# An antibody Fv against a Deinococcus soli response regulator

## The starting interface

The starting design was an antibody Fv that sat across a mostly helical surface of its target, a response regulator transcription factor from Deinococcus soli (the sequence may be just one domain of it). All structures and effects on binding described here came from a structure prediction model, and none was measured in a laboratory.

Target sequence: MTTPTPCPACAARDVVRAAAQAKIAHLTPRQLDIARLIAQGKRNLQISLELDIGEKTVRNITAQIYAELNLNTRTELGRLVWEAE

Starting design: VH: DVQLQESGPSLVKPSQTLSLTCSVTGDSITRGFWSWIRKFPGNRLEYMGYVSYSGSTFYNPSLKSRISITRDTSKNQYYLDLNSVTTEDTATYYCANDELGYWGQGTLVTVSA VL: DIVLTQSPATLSVTPGNSVSLSCRASQSVIFDLHWYQQKSHESPRLLIKYIDELASGIPSRFSGSGSGTDFTLSINSVETEDFGMYFCQQSKTKLLTFGGGTKLEIK

Modelled complex:
Amino acid sequence: MTTPTPCPACAARDVVRAAAQAKIAHLTPRQLDIARLIAQGKRNLQISLELDIGEKTVRNITAQIYAELNLNTRTELGRLVWEAE
Amino acid sequence: DVQLQESGPSLVKPSQTLSLTCSVTGDSITRGFWSWIRKFPGNRLEYMGYVSYSGSTFYNPSLKSRISITRDTSKNQYYLDLNSVTTEDTATYYCANDELGYWGQGTLVTVSA
Amino acid sequence: DIVLTQSPATLSVTPGNSVSLSCRASQSVIFDLHWYQQKSHESPRLLIKYIDELASGIPSRFSGSGSGTDFTLSINSVETEDFGMYFCQQSKTKLLTFGGGTKLEIK
Repeated sequence: MTTPTPCPACAARDVVRAAAQAKIAHLTPRQLDIARLIAQGKRNLQISLELDIGEKTVRNITAQIYAELNLNTRTELGRLVWEAE
Repeated sequence: DVQLQESGPSLVKPSQTLSLTCSVTGDSITRGFWSWIRKFPGNRLEYMGYVSYSGSTFYNPSLKSRISITRDTSKNQYYLDLNSVTTEDTATYYCANDELGYWGQGTLVTVSA
Repeated sequence: DIVLTQSPATLSVTPGNSVSLSCRASQSVIFDLHWYQQKSHESPRLLIKYIDELASGIPSRFSGSGSGTDFTLSINSVETEDFGMYFCQQSKTKLLTFGGGTKLEIK
């Protein structure tokens, strides 16, 4: 009878996911909604229409998200959101 | 067009658990964030917390030891349980969606011996 | 907690006149400030989002302005249907907070 061998790739993904989840845990609901739509590849106009808010407001909240998470690009934000899932 | 409707008892005795249901139509509770808010006599509004699309929750720290917000995605309903109530919990209870754009009609719950 | 202080507590106005309602935050909410109307025996109704964005279906006589900590809701030419309670609300933090309200009543 052998004990299960840990899956190194699974363990590595769990560490990445937990770190990503901890980083986004402080986002407000609106911030997280916008971050998830960005991760889906939606652009500011699409987000504006989906959430029924102005494009200026989308840009402003997006800037808040980048500052909160210490990120610089949409690609970085998308990856972080995807990793947390 | 999203609609929310609260249901539950209108009278609860002190020390019991206040339990309410919010029934949602026109949207799925597997999307967005779903909130409970209450309005005390004298018009003070208090945010109680939410349950999210993933089932994660946030609770007002002033209620943290007494509050539970849960959901049943198959019924498209979410629930409020508030333990150990006192007369100070007498309020009108509302459910509301993400960004509080849509609110239920509200249900008055009186806590009285 | 972010405390929102509304003034005046009660505002009496003759229909047809214009009014302004004040909301002051204890710390900056930047632009995450919203306004609600609540009439007797009704649920709150969202009027304005993010300082100045009218919610769907809200008449253009309602407008909002301000920034940071000081915000104003303006009603141009008040109509009889406008009487009731008005609340500001912030969403800068996860713990949403509301102002104490301004009661708009007929003079």

Residues are numbered sequentially along each chain, without an antibody numbering scheme.

The heavy chain covered the helix around target P29. Heavy-chain F33 lay against target P29, L32 and D33, heavy-chain Y50 against P29, and heavy-chain Y53 against L32 and R36. Heavy-chain E99 formed a salt bridge with target R30.

Light-chain F31 rested on target N60, I61 and Q64, and light-chain Y50 on target I53, T57 and I61. Light-chain K49 paired with target D52. Hydrogen bonds also joined light-chain D32 to target Q64, light-chain E53 to target G54 and T57, and light-chain K94 to target A25.

Each design was compared with the baseline, the best design up to that point.

## The margins of the interface

The light-chain replacement I30D, in CDR-L1, was predicted to bind far more weakly than the starting design. The isoleucine had only grazed target Q64, yet with aspartate the Fv could not be placed reliably on the target. So small a contact did not explain the loss, though a new charge may have disturbed the loop carrying light-chain F31.

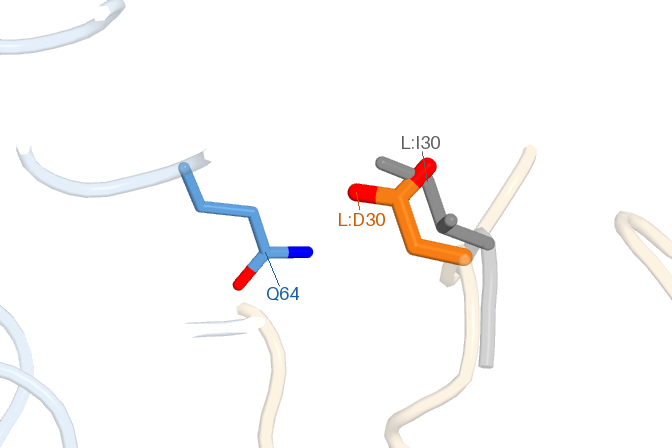
Light-chain I30D is laid onto the earlier pose near target Q64, with the old side chain gray, the new one orange and the target residue blue. Each close-up shows one of several predicted models, with close polar atoms joined by dashes; some don't hold up in repeat predictions, and the text doesn't count them.

Predicted affinity was also much lower with light-chain S91D, in CDR-L3. Serine had made marginal contact with target T28, and the aspartate design had no dependable binding arrangement. A larger, charged group may have been hard to accommodate there, but the contacts gave no clear cause.

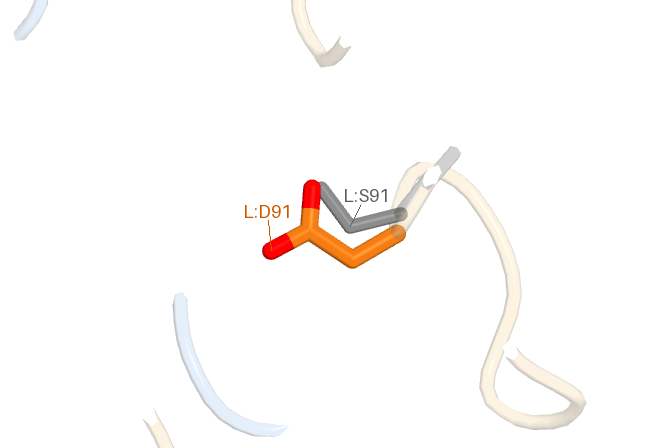
Light-chain S91D is laid onto the earlier pose, with no target residue close enough to be drawn.

With heavy-chain G101K, in CDR-H3, the Fv was predicted to bind more tightly. Glycine had made no consistent contact with the target, whereas lysine formed a salt bridge with target D52. Its long, positive side chain probably helped by reaching a carboxylate that glycine could not. This design became the baseline.

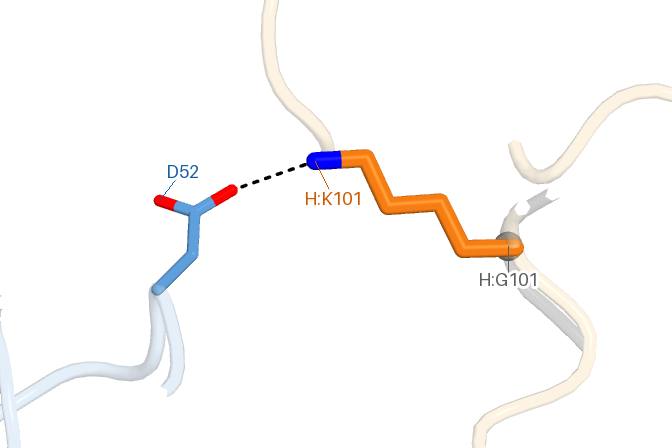
Heavy-chain G101K is shown with target D52.

## The patches around target I53 and P29

Light-chain Y50S, in CDR-L2, lowered predicted affinity sharply. In the baseline, the tyrosine covered target I53, T57 and I61 and hydrogen-bonded to target R30. With serine, the position of the Fv became uncertain. Serine kept a hydroxyl but lacked the ring, which was probably needed to cover the nonpolar isoleucines.

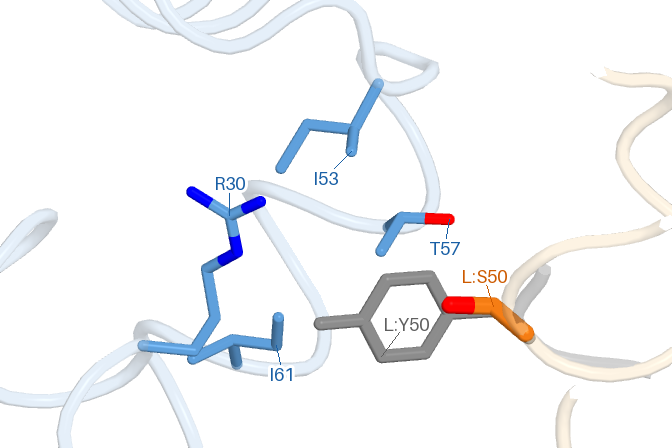
Light-chain Y50S is laid onto the earlier pose beside target R30, I53, T57 and I61.

The design carrying heavy-chain Y50R, in CDR-H2, was predicted to bind much more weakly. Arginine still lay against target P29, as tyrosine had, so a lost contact was not the explanation. Aromatic rings stack well against proline, and a flexible, charged side chain was presumably a poor substitute.

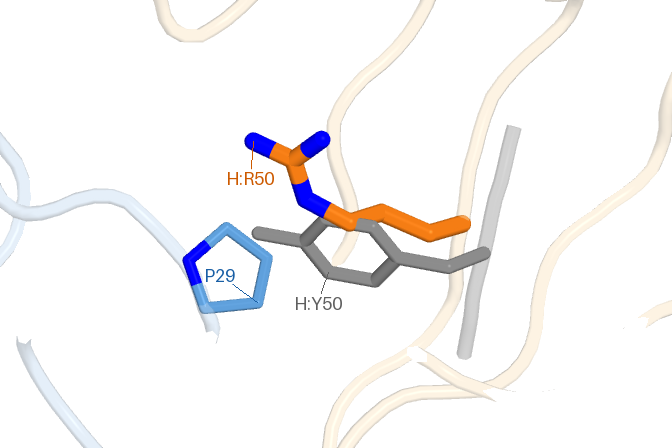
Heavy-chain Y50R is shown with target P29.

Light-chain K49T, a framework replacement, gave a lower predicted affinity. Lysine had formed a salt bridge with target D52, hydrogen-bonded to its backbone and leaned on target I53, while threonine kept no steady contact. Elsewhere, heavy-chain E99 gained packing against target R30, and light-chain K94 lost its contact with target H26. The cost could have come from the lost contacts or from the fit of the branched threonine itself.

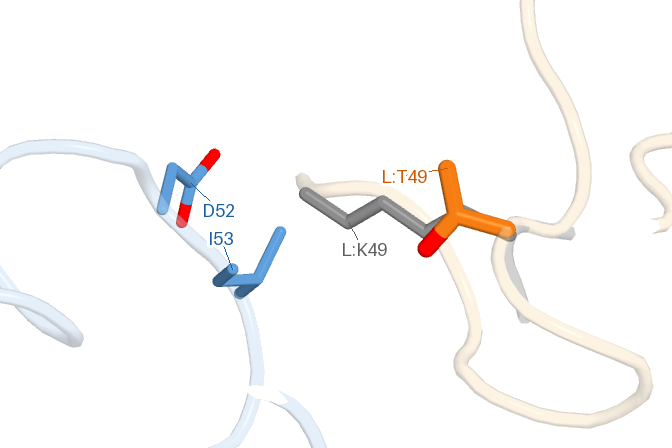
Light-chain K49T is shown with target D52 and I53.

Heavy-chain Y53Q, in CDR-H2, was predicted to bind more weakly. Tyrosine had spanned target L32 and R36, but glutamine touched only R36. The polar amide apparently could not replace the ring as a cover for the leucine.

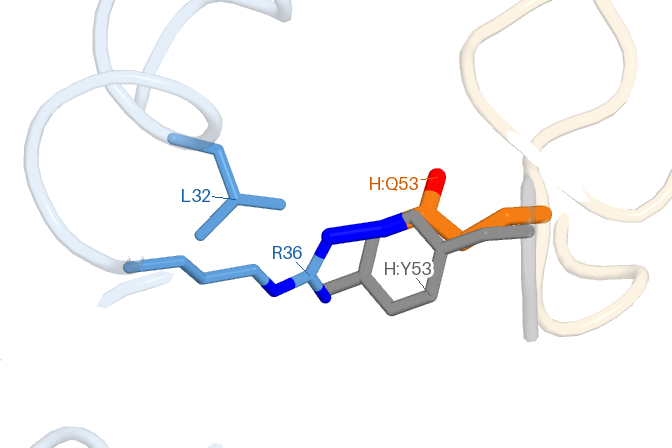
Heavy-chain Y53Q appears beside target L32 and R36.

For heavy-chain F33K, in CDR-H1, predicted affinity was far lower. Phenylalanine had sat against target P29, L32 and D33, and the lysine design yielded no trustworthy complex. Any attraction to target D33 was probably outweighed by losing the ring and bringing a charge next to proline and leucine.

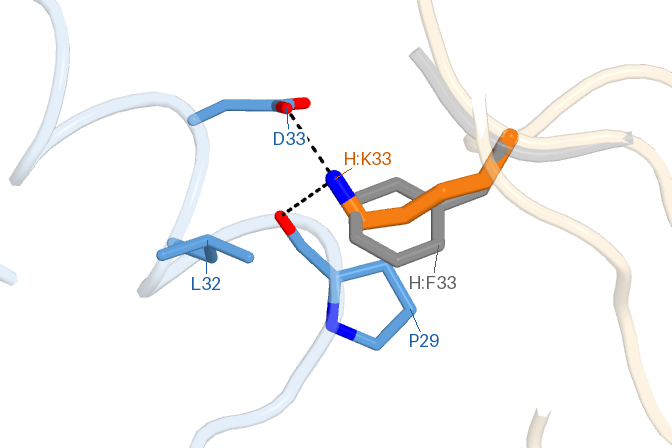
Heavy-chain F33K is shown with target P29, L32 and D33.

Heavy-chain Y50L was predicted to bind far more weakly as well. Where tyrosine had rested on target P29, leucine left the Fv without a reliable placement. Together with the arginine result, this suggested that the site favored the shape or chemistry of tyrosine, and that nonpolar character alone was insufficient. The baseline still carried only heavy-chain G101K.

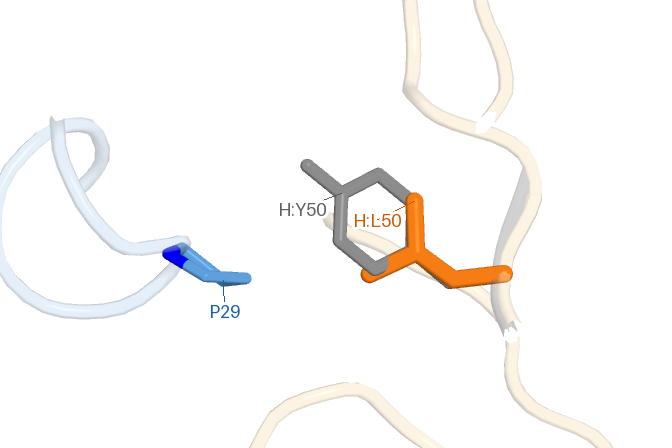
Heavy-chain Y50L is laid onto the earlier pose next to target P29.

## Polar positions near target Q64 and D33

Light-chain D32Q, in CDR-L1, raised predicted affinity. The aspartate had hydrogen-bonded to target Q64 in the starting design but only brushed it in the baseline. Glutamine made a hydrogen bond to that residue, plausibly because it is longer and its amide can both donate and accept. Heavy-chain E99 also gained packing against target R30. The replacement joined heavy-chain G101K in the baseline.

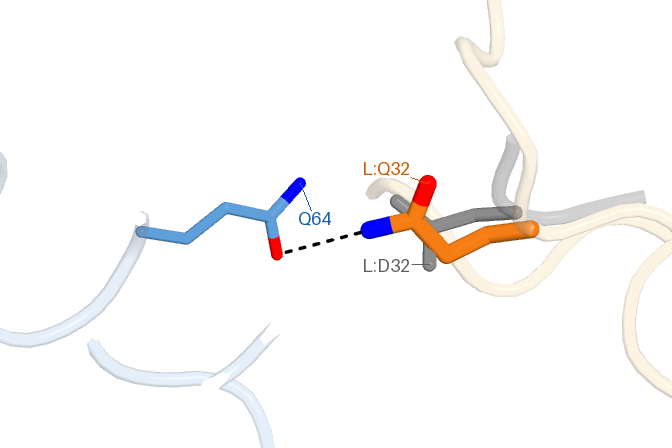
Light-chain D32Q is shown with target Q64.

Heavy-chain G32A, in CDR-H1, left predicted affinity about the same. Glycine had been in faint contact with target D33, and alanine made no lasting contact. Neighboring heavy-chain F33 also lost touch with D33, which suggested that these contacts contributed little. The replacement was not kept.

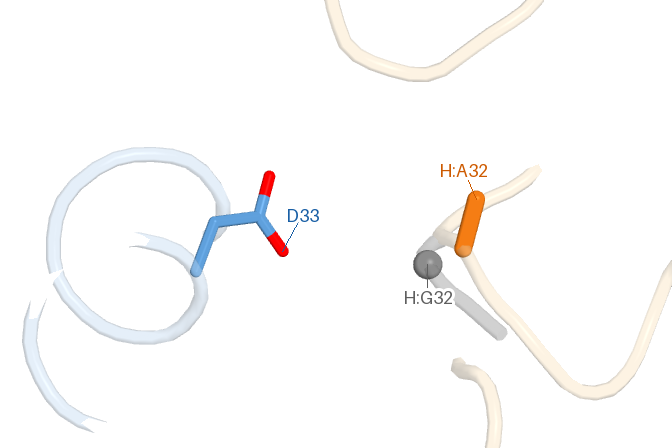
Heavy-chain G32A appears near target D33.

The design with heavy-chain D98N, in CDR-H3, was predicted to bind more tightly. Aspartate had held a negative charge close to target D33. Asparagine, similar in size but neutral, settled against target P29, although light-chain K94 lost a contact with target L27. Relief of charge repulsion was a likely reason for the gain, perhaps helped by the new packing. This design became the baseline, retaining heavy-chain G101K and light-chain D32Q.

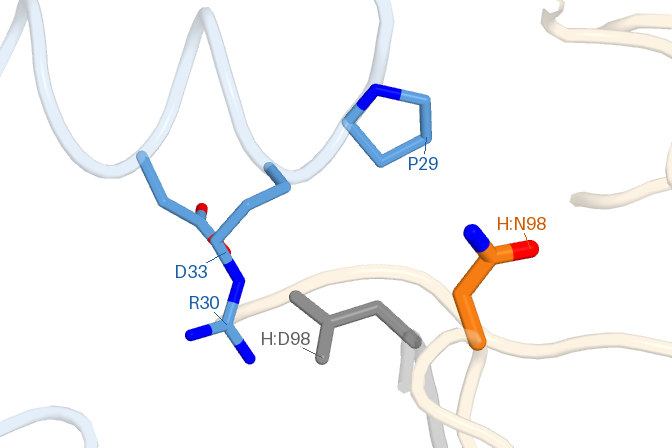
Heavy-chain D98N is shown with target P29, R30 and D33.

## The aromatic contacts and the adjoining framework

Predicted affinity fell steeply with heavy-chain Y50D. The tyrosine ring that had met target P29 was gone, and no convincing bound arrangement emerged. A short carboxylate offers little surface to a proline. Positive, aliphatic and negative side chains had now all fared badly here, consistent with a preference for the ring.

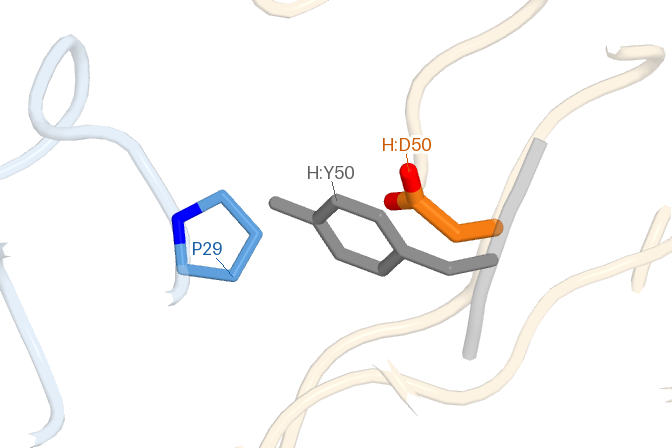
Heavy-chain Y50D is laid onto the earlier pose beside target P29.

Light-chain Y50T was predicted to bind much more weakly. Threonine still touched target T57 and added a hydrogen bond to it, but lost the tyrosine's contacts with target I53 and I61. Light-chain K49 picked up a contact with I53, while light-chain Q32 lost its hydrogen bond to target Q64. As with serine, a small hydroxyl-bearing side chain seemed unable to replace broad coverage of the isoleucines.

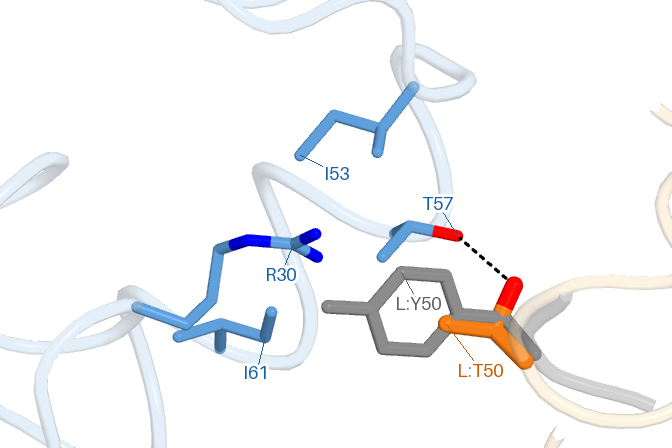
Light-chain Y50T is shown with target R30, I53, T57 and I61.

With heavy-chain F33Y, predicted affinity was lower. Phenylalanine had contacted target P29 and L32, whereas tyrosine kept only P29. Heavy-chain Y53 also came away from target L32, though it gained a hydrogen bond to target R36. The added hydroxyl may have shifted both rings off the leucine, a loss the new bond apparently did not repay.

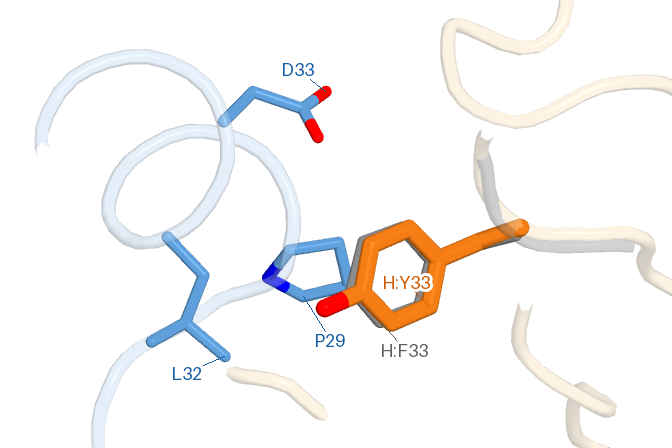
Heavy-chain F33Y appears with target P29, L32 and D33.

Light-chain K49N was predicted to bind about as tightly as the baseline. Asparagine gave up both the salt bridge and the backbone hydrogen bond to target D52 and merely skimmed target I53. Those bonds therefore seemed dispensable in this baseline. The contacts did not explain why threonine had done worse, although its shape differed and it had been tried in an earlier baseline. Lysine was retained.

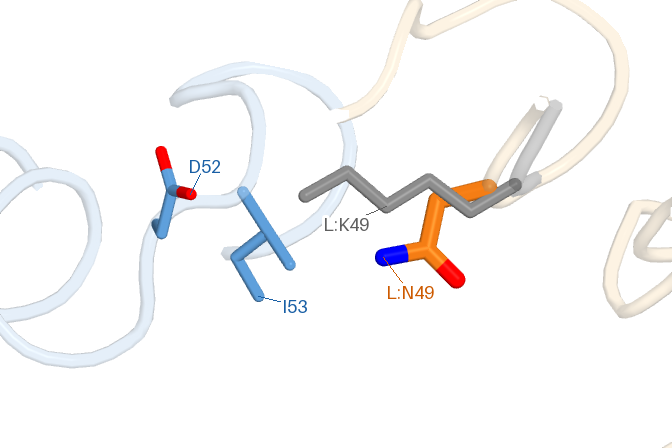
Light-chain K49N is shown with target D52 and I53.

## The whole interface

The best design combined heavy-chain G101K and D98N with light-chain D32Q. It was predicted to bind far more tightly than the starting design, and its interface was modelled with confidence.

Final design: VH: DVQLQESGPSLVKPSQTLSLTCSVTGDSITRGFWSWIRKFPGNRLEYMGYVSYSGSTFYNPSLKSRISITRDTSKNQYYLDLNSVTTEDTATYYCANNELKYWGQGTLVTVSA VL: DIVLTQSPATLSVTPGNSVSLSCRASQSVIFQLHWYQQKSHESPRLLIKYIDELASGIPSRFSGSGSGTDFTLSINSVETEDFGMYFCQQSKTKLLTFGGGTKLEIK

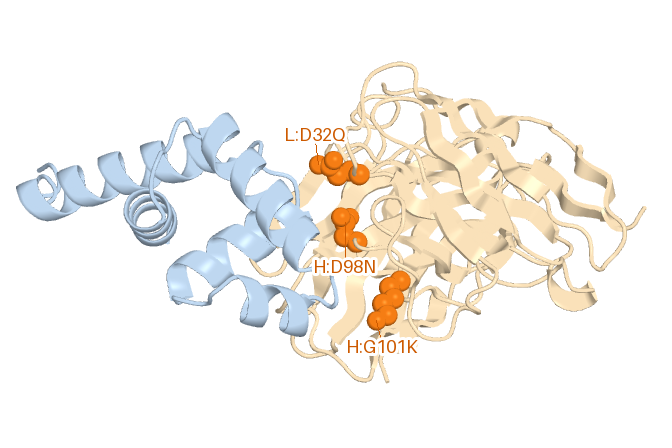
The whole final complex is shown with the target pale blue, the binder pale orange and the side chains that differ from the start as orange spheres.

The predictions favored aromatic rings over the target's nonpolar patches: heavy-chain F33, Y50 and Y53 around target P29 and L32, and light-chain Y50 across target I53, T57 and I61. Every replacement tried at these positions lowered predicted affinity, even tyrosine for phenylalanine.

Around the rings, they favored side chains matched to the target's polar groups: a positive one at heavy-chain 101 for target D52, a neutral amide at heavy-chain 98 near target D33, and a long amide at light-chain 32 for target Q64. Heavy-chain E99 and light-chain F31, E53 and K94 also made contacts in the final interface, but were never varied. Light-chain 49 accepted lysine or asparagine, and heavy-chain 32 glycine or alanine.

The predictions argued against aspartate at light-chain 30 or 91, against threonine at light-chain 49 and, above all, against trading a contacting ring for a small or charged side chain.